User: The surface this antibody Fv covers is a helical face and the neighboring strands of a bacterial SnoaL-like domain protein.

The target sequence is: MESNSFVAAKNEQIELLRDGKPLEAFDAFFASSVQMYANDVLFADGAAEGRAKQEPFISAAQSIIGKIEDVVIDETRGLCAFRNLSQFVDGAGVAQQIDGLCWQRWDAGKVVEERYYDGEVMNALLKDGLLQDLAGHMTMKEAE

The starting heavy chain (HC) and light chain (LC) are: VH: QITLKESGPTLVKPTQTLTLTCTVSGFSFSEYLVHWIRQPPGKALEWLGVISFLDYKEYNAAFMSRLTITKDNSKNQVVLTMNNMDPVDTATYYCARHHALLTYFDYWGQGTLVTVSS VL: DIQMTQSPSSLSASVGDRVTITCKASQDIMDDLAWYQQKPGKAPKLLIYDASNRFTGVPDRFSGSGYGTDFTFTISSLQPEDIATYFCQQYFGKPYTFGQGTKLEIK

The predicted pose of the binder on its target:
């Protein structure tokens, strides 16, 4: 896997998220064997489960607008992180907002591990320097 | 040195196809996207569209039936094609870039005026 | 589409004056707003991004503020070289949209 192909694929994921197309980003870039965590609790084991848990909320939304910030990358290890400040109008017409931090490990042009953080867990990780040391976070989680 | 330069015809007859080329230097298409934007005389700028990092197309719905944007990484070029030109399409056409991590345009070309008239 | 309404459309002021231009978005765009300067016959130049951050090399007299729908651009002490058209742009959602511009002239 070439580092330019990883950079282009990661940037395309972010562009799709900004365009309010999170299922398209998921379908394009998540490996079938992906492991997904929310605040370090297993959310989905495999893309099929991950999609099934997310699709009802995304499909019910009347509109979605993504704001992606604080993007950092470790090209040699295939790691990236970003803050997702997406806004959407839910199926009842109520404005909602997501504010979370995604940490992703990529392999062969696909996301194989995603760890989503919000609330106090996100704030602690940002204070502890996660964005400055993506590889350290990977090493810590592997040891657990 | 970062540069963007629009080139192509300055006069087009109604119904003809416009082709404009944005030639860039000093940055990589893996890290920056180049968009097309136009400004009709005396009016606000209008965003036309972009070709994404993996060659997906995103166009302003008002123009999407007539608009094609392509990219040639080896020539450092982004090409705008707009079919069935009309006098209302008379405008200055710009290319502008933004970094993949950002969405505001930090560098613009000088623009090229395209006049559509019989 | 998100409409950007800019006022005034033109403005005449003296050197040293404080100049204020506003943009209003038709929906909440958070701080995803940029201000540009365009001099006659020249490419637009980015002045302010994310509503309030000066781009590299932009003089201190240029500033911006706002969040949500109401945004303000200020030149604290107008200089002769500031003759230009100024316009805002939202980048919260596609299609990206622009204010119609404010033509600034020196008395």
């Amino acid at each position: 896997m070439e580092s330019n192909s990883f950079v282009a694929a990661k940037n395309e994921q972010i562009e799709l998220l900004r365009d309010g197309k999170p299922l398209e980003a998921f379908d394009a870039f998540f490996a079938s064997s992906v492991q997904m965590y929310a605040n370090d609790v297993l959310f989905a084991d495999g893309a099929a489960e991950g999609r099934a848990k997310q699709e009802p909320f995304i499909s019910a939304a009347q509109s979605i607008i993504g704001k992606i910030e604080d993007v950092v990358i470790d090209e040699t290890r295939g790691l990236c992180a970003f803050r997702n400040l997406s806004q959407f109008v839910d199926g009842a017409g109520v404005a909602q907002q997501i504010d979370g931090l995604c940490w992703q490990r990529w392999d062969a042009g696909k996301v194989v591990e995603e760890r989503y953080y919000d609330g106090e867990v996100m704030n602690a990780l940002l204070k502890d320097g996660l964005l400055q040391d993506l590889a350290g976070h990977m090493t810590m989680k592997e040891a657990e | 040195q970062i540069t963007l330069k629009e080139s192509g015809p300055t006069l087009v007859k109604p119904t003809q196809t416009l082709t404009l080329t944005c030639t860039v230097s000093g940055f990589s298409f893996s890290e920056y996207l180049v968009h097309w934007i136009r400004q009709p005389p005396g009016k606000a700028l209008e965003w036309l569209g972009v070709i994404s990092f993996l060659d997906y197309k995103e166009y302003n719905a008002a123009f999407m039936s007539r608009l094609t944007i392509t990219k040639d990484n080896s020539k450092n070029q982004v090409v705008l094609t707009m079919n069935n030109m009309d006098p209302v399409d008379t405008a200055t056409y710009y290319c502008a870039r933004h970094h993949a991590l950002l969405t505001y345009f930090d560098y613009w070309g000088q623009g090229t005026l395209v006049t559509v008239s019989s | 589409d998100i409409q950007m309404t800019q006022s005034p459309s033109s403005l005449s002021a003296s050197v040293g004056d404080r100049v204020t231009i506003t943009c209003k978005a038709s929906q909440d765009i958070m701080d995803d707003l940029a201000w540009y300067q365009q001099k006659p016959g020249k490419a637009p130049k980015l002045l302010i991004y994310d509503a309030s951050n000066r781009f590299t090399g932009v003089p201190d007299r240029f500033s911006g503020s706002g969040y949500g729908t109401d945004f303000t651009f200020t030149i604290s002490s107008l200089q002769p070289e500031d003759i230009a058209t100024y316009f805002c742009q939202q980048y919260f959602g596609k299609p990206y949209t622009f204010g119609q511009g404010t033509k600034l002239e020196i008395k």

How do they meet?

Reply: The structures and binding effects here are all computed, with none measured. Numbering is sequential along each chain, and residues without HC or LC belong to the target.

The HC loops cover the helix bearing Asn11, Glu12, Glu15, Arg18 and Asp19. The LC reaches Glu15 and Asp19 too, along with Ile65, Lys67 and Gln87 on the strands. This design is our initial running best.

User: What happens with LC D31H and LC K94N?

Reply: The pair is predicted to be harmful. LC Asp31 in CDR-L1 forms a salt bridge with Lys67, though it sits near the like-charged Glu69, and LC Lys94 in CDR-L3 bridges to Glu15 and Asp19. The variant has no reliable pose, so lost charge pairing is only a likely explanation. Neither mutation is kept.

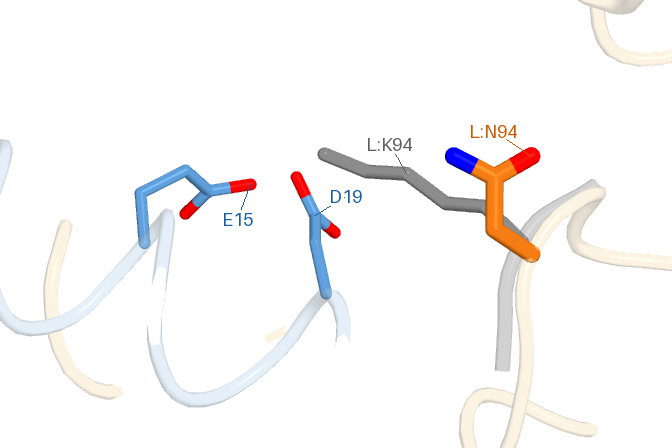
LC K94N is overlaid on the earlier pose near Glu15 and Asp19, with the old side chain gray, the new one orange and target residues blue. Dashes in these pictures mark polar contacts in a single prediction; the text counts only contacts that most of the models share.

User: What about LC D28Y with LC D32W?

Reply: The calculation disfavors these CDR-L1 mutations. LC Asp28 has no steady partner, but LC Asp32 pairs with Lys67. Tryptophan removes that charge and adds bulk, which may be the cost, although the new contacts cannot be placed with confidence.

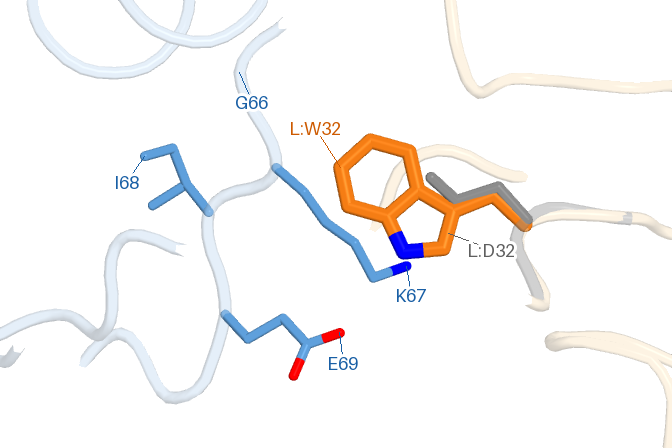
LC D32W is overlaid on the earlier pose beside Gly66, Lys67, Ile68 and Glu69.

User: And LC F92L alone?

Reply: It is expected to help, and becomes the running best. In CDR-L3, phenylalanine rests against Ile65 and Gln87, whereas leucine rests against Ile65 and Lys67. Elsewhere, HC Phe53 gains contact with Glu15. A smaller, branched hydrophobic side chain seems to fit these strands better than a rigid ring.

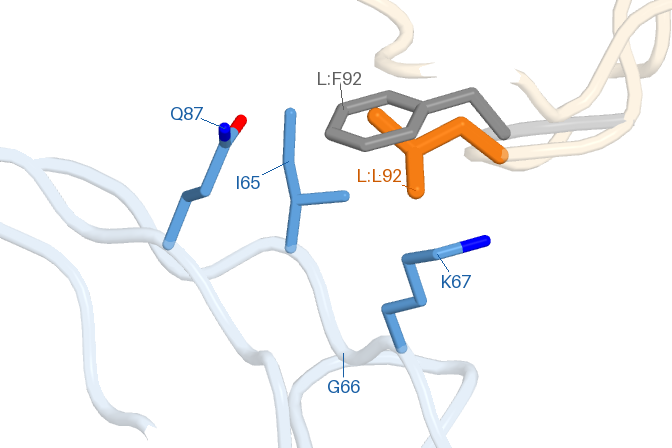
LC F92L is shown with Ile65, Gly66, Lys67 and Gln87.

User: How do HC L54D and LC D31Q fare?

Reply: They are predicted to be very harmful. HC Leu54 in CDR-H2 lies against Glu12 and Phe29, with a backbone hydrogen bond to Glu12. Aspartate would bring negative charge beside that glutamate, while LC Gln31 cannot keep the salt bridge to Lys67. Either could matter, but no dependable pose emerges.

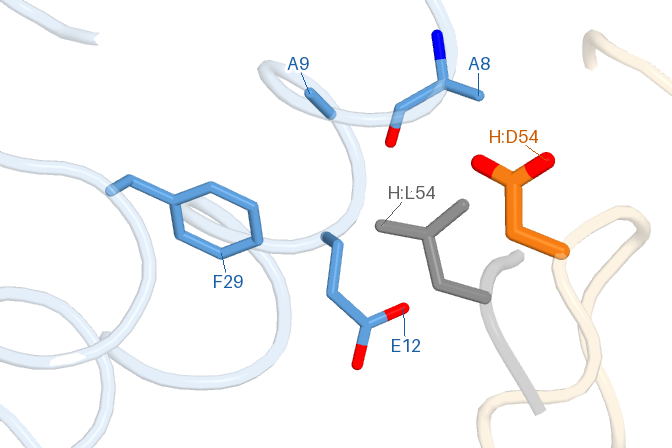
HC L54D is overlaid on the earlier pose among Ala8, Ala9, Glu12 and Phe29.

User: What of HC L54V with LC D32E?

Reply: This trial is strongly disfavored by the calculation. Valine may fall short of Phe29, which HC Leu54 reaches, and glutamate may be too long to reproduce the packing and salt bridge of LC Asp32 with Lys67. The pose is uncertain, so both ideas are inferences, but preserving chemical class is evidently not enough.

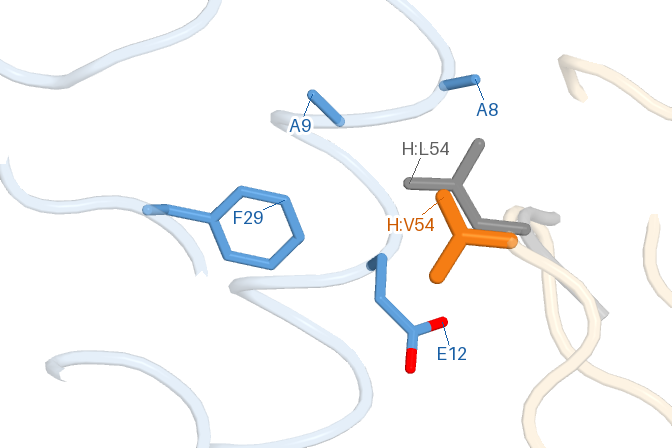
HC L54V is shown with Ala8, Ala9, Glu12 and Phe29.

User: What do HC L102Y and LC G93I do?

Reply: Together they are predicted to be helpful, and both join the running best. HC position 102 in CDR-H3 only grazes Arg18 with either side chain. LC Gly93 has no lasting contact, but isoleucine there meets Ile65, while LC Asp32 loses its packing against Lys67. The added hydrophobic contact is a plausible reason, though neither mutation is tested alone.

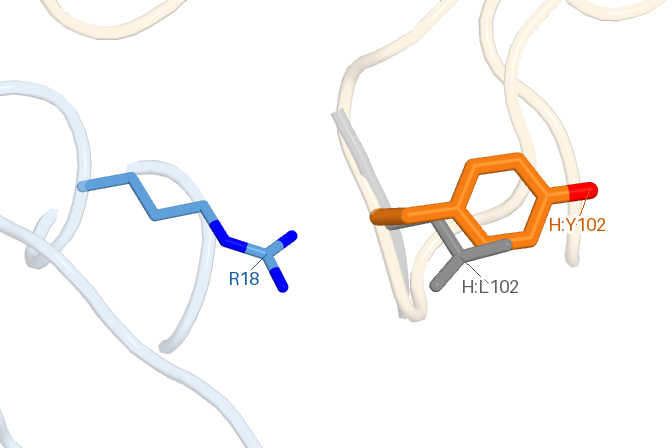
HC L102Y is shown beside Arg18.

User: How about HC E58R and HC L101D?

Reply: The calculation favors them, so both carry forward. HC Glu58 in CDR-H2 pairs with Lys21 but sits close to Asp19. Arginine reverses this, bridging to Asp19 while lying near Lys21, which may suit a largely acidic helix face better.

In CDR-H3, HC Asp101 retains leucine's backbone hydrogen bond to Arg18 and its contact with Val71. Elsewhere, HC Tyr56 gains Leu16, while LC Leu92 stops packing against Lys67 and LC Lys94 against Asp19. Each mutation's share is unknown.

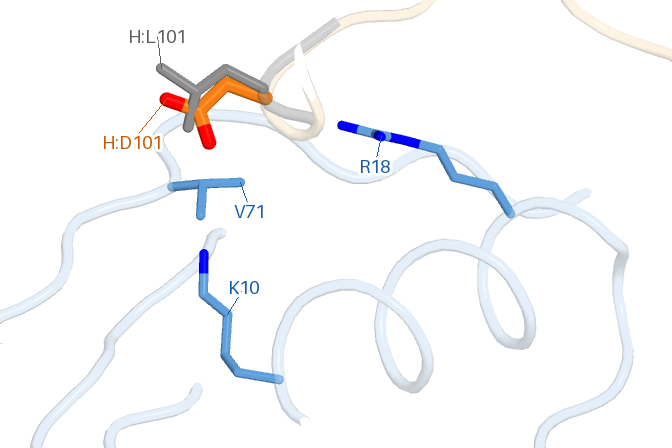
HC L101D is shown with Lys10, Arg18 and Val71.

User: And LC M30F with LC K94Y?

Reply: These are expected to hurt badly. LC Met30 in CDR-L1 touches Lys67 and Gln87, and phenylalanine keeps only Gln87. LC Tyr94 offers a hydrogen bond to Glu15 in place of lysine's salt bridges to Glu15 and Asp19. A neutral hydroxyl is probably a poor substitute for positive charge there, though both mutations could contribute.

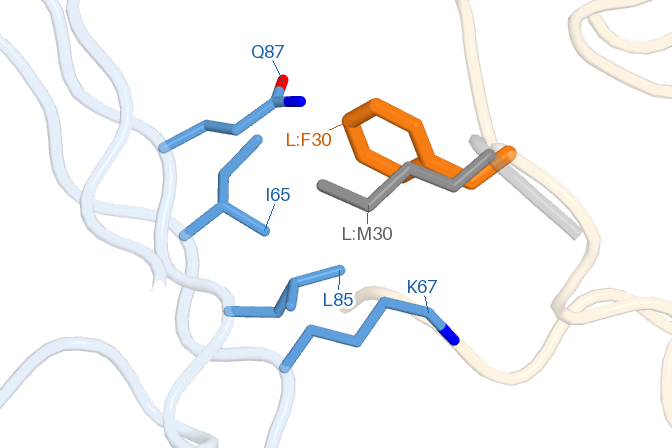
LC M30F is shown with Ile65, Lys67, Leu85 and Gln87.

User: What comes of HC F53A and HC L54R?

Reply: The pair is predicted to be harmless but no improvement, so the running best stays. Alanine gives up the contacts of HC Phe53 with Asn11, Glu12 and Glu15. HC Arg54 loses leucine's Phe29 contact and backbone hydrogen bond, but stays against Ala8 and Glu12 and forms a salt bridge with the latter.

HC Asp55 and HC Tyr56 gain backbone hydrogen bonds to Glu12, although HC Asp55 also brings like charge close. New polar contacts may offset the lost packing.

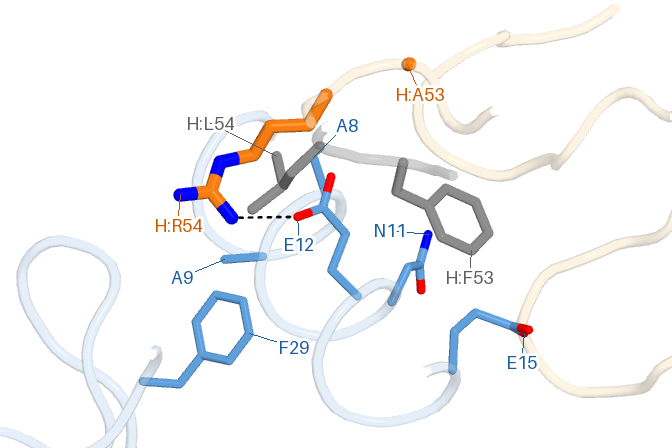
HC F53A and HC L54R are shown with Ala8, Asn11, Glu12, Glu15 and Phe29.

User: What about HC Y56W and HC R58H?

Reply: This combination is disfavored by the calculation. In CDR-H2, tryptophan covers Glu12 and Leu16 just as tyrosine does, but histidine only brushes Asp19. Being shorter and mostly uncharged, it loses arginine's salt bridge, which is the more visible candidate for the decline.

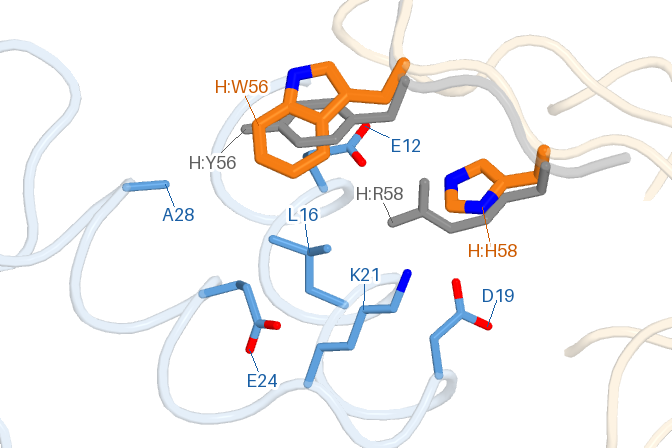
HC Y56W and HC R58H are shown with Glu12, Leu16, Asp19 and Lys21.

User: How does LC M30F do when paired with HC F105L?

Reply: The trial is predicted to be harmless, with no gain, and neither mutation is kept. HC position 105 in CDR-H3 has no stable target contact either way, and LC Phe30 again keeps Gln87 but loses Lys67. This points toward LC K94Y as the earlier problem, unless HC F105L masks a cost here.

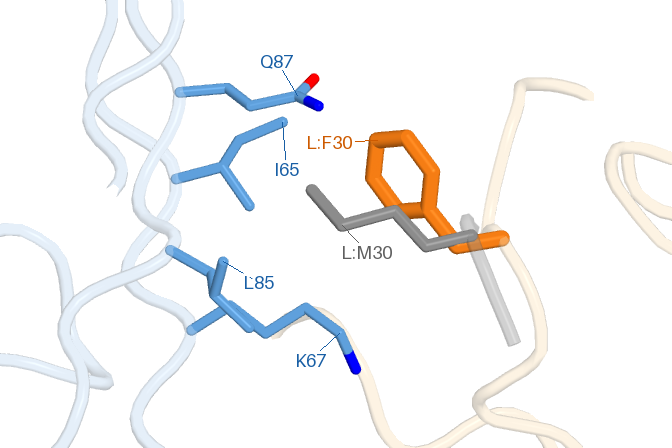
LC M30F is shown beside Ile65, Lys67, Leu85 and Gln87.

User: And HC F53R with HC R58M?

Reply: They are expected to hurt greatly. HC Arg53 touches Ala8 instead of Asn11, Glu12 and Glu15, and HC Met58 lies against Glu15 and Asp19 without a salt bridge. The binder shifts: HC Tyr56 leaves Glu12 for Asp19 and Lys21, and HC Leu54 loses Ala8 and its backbone hydrogen bond to Glu12. Together the mutations seem to unseat CDR-H2.

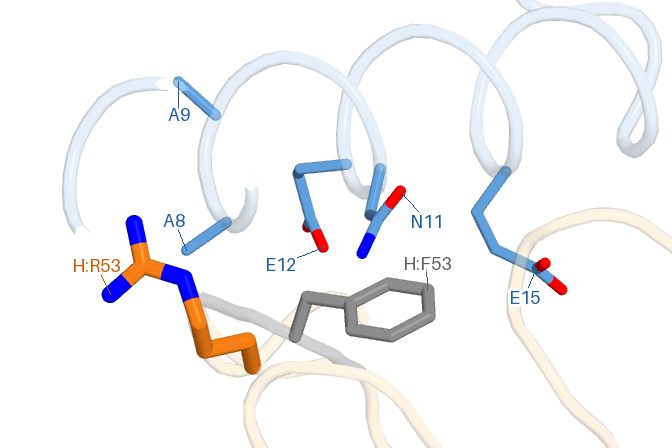
HC F53R is shown with Ala8, Asn11, Glu12 and Glu15.

User: What happens with HC Y56F and LC L92Y?

Reply: The calculation strongly disfavors them. HC Phe56 keeps Glu12 but loses Leu16, and HC Thr103 comes away from Arg18. LC Tyr92 retains Ile65 and even adds a hydrogen bond to Gln87. Leucine's earlier advantage over phenylalanine suggests that rings fit poorly there, but the contacts do not fully explain so large a drop.

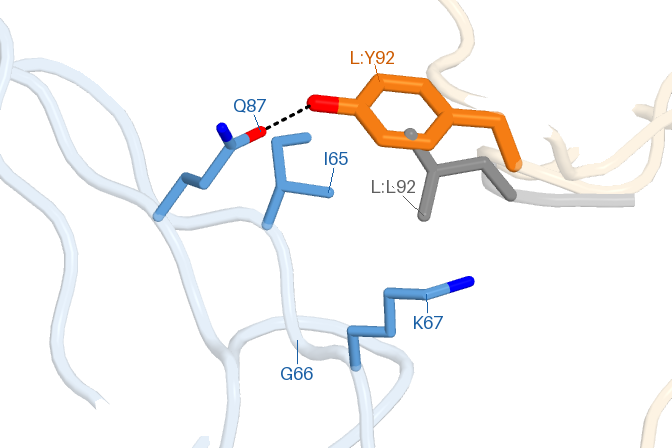
LC L92Y is shown with Ile65, Gly66, Lys67 and Gln87.

User: What about HC R58Y with LC D32W?

Reply: This pair is predicted to be very harmful. It removes the charges that link HC Arg58 to Asp19 and LC Asp32 to Lys67. No trustworthy pose shows where the rings go, but the result agrees with the other trials replacing either residue.

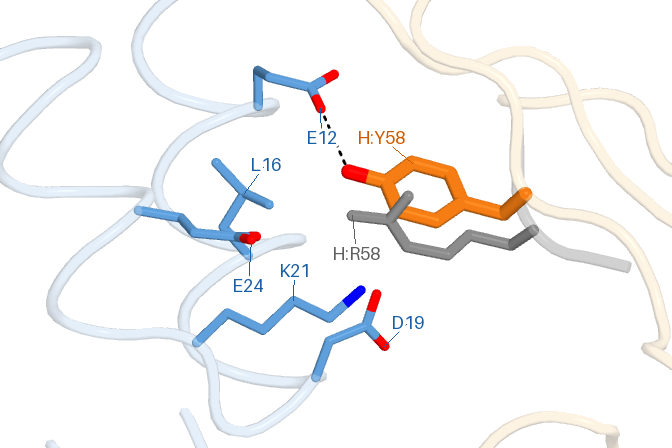
HC R58Y is shown with Glu12, Leu16, Asp19, Lys21 and Glu24.

User: How do HC S30L and HC F53Y fare?

Reply: They are expected to help, and give a new running best. In CDR-H1, HC Leu30 keeps serine's backbone hydrogen bond to Asn11 and adds packing against Asn4, Val7 and Ala8. HC Tyr53 retains Asn11, Glu15 and the backbone hydrogen bond to Glu12, though it no longer packs against Glu12.

HC Arg58 also settles against Asp19, and LC Leu92 regains Lys67. Broader coverage of the helix plausibly contributes, but the credit belongs to the pair.

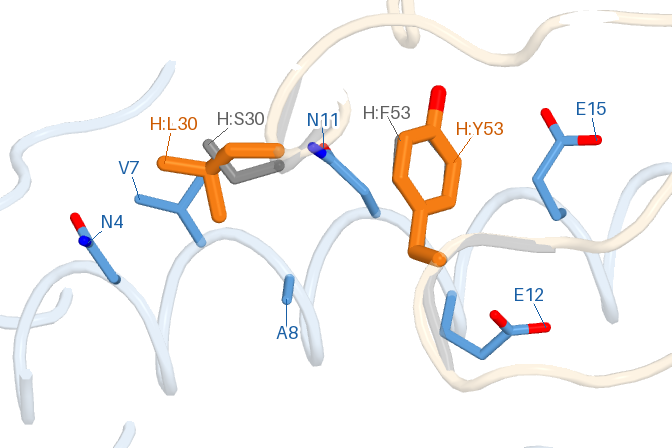
HC S30L and HC F53Y are shown with Asn4, Val7, Ala8, Asn11, Glu12 and Glu15.

User: Which design is best overall?

Reply: The current running best is, and the calculation favors it strongly over the start. It carries HC S30L, F53Y, E58R, L101D and L102Y, with LC F92L and G93I.

Its sequences are: VH: QITLKESGPTLVKPTQTLTLTCTVSGFSFLEYLVHWIRQPPGKALEWLGVISYLDYKRYNAAFMSRLTITKDNSKNQVVLTMNNMDPVDTATYYCARHHADYTYFDYWGQGTLVTVSS VL: DIQMTQSPSSLSASVGDRVTITCKASQDIMDDLAWYQQKPGKAPKLLIYDASNRFTGVPDRFSGSGYGTDFTFTISSLQPEDIATYFCQQYLIKPYTFGQGTKLEIK

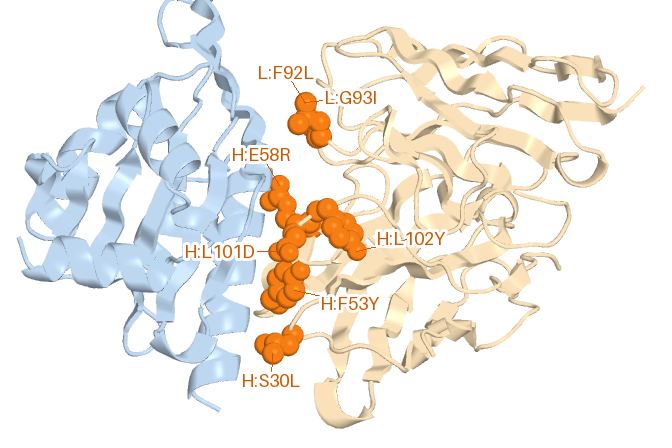
The whole final complex is shown with the target pale blue, the binder pale orange and the side chains that differ from the start as orange spheres.

User: What does this target want from a binder?

Reply: Along the helix, the predictions favor leucine at HC 30 and 54 and tyrosine at HC 53 and 56, supported by hydrogen bonds from CDR-H2 to Glu12 and from the CDR-H3 backbone to Arg18. HC Ala53 with HC Arg54 is a tolerated alternative. On the strands, they favor aliphatic side chains at LC 92 and 93 against Ile65.

They also favor matched charges: HC Arg58 for Asp19, LC Lys94 for Glu15 and Asp19, and LC Asp31 and LC Asp32 for Lys67. They argue against removing those charges, placing a ring at LC 92, or putting aspartate or valine at HC 54. Only LC F92L is tested alone, so the other preferences are inferred from paired mutations and modelled contacts.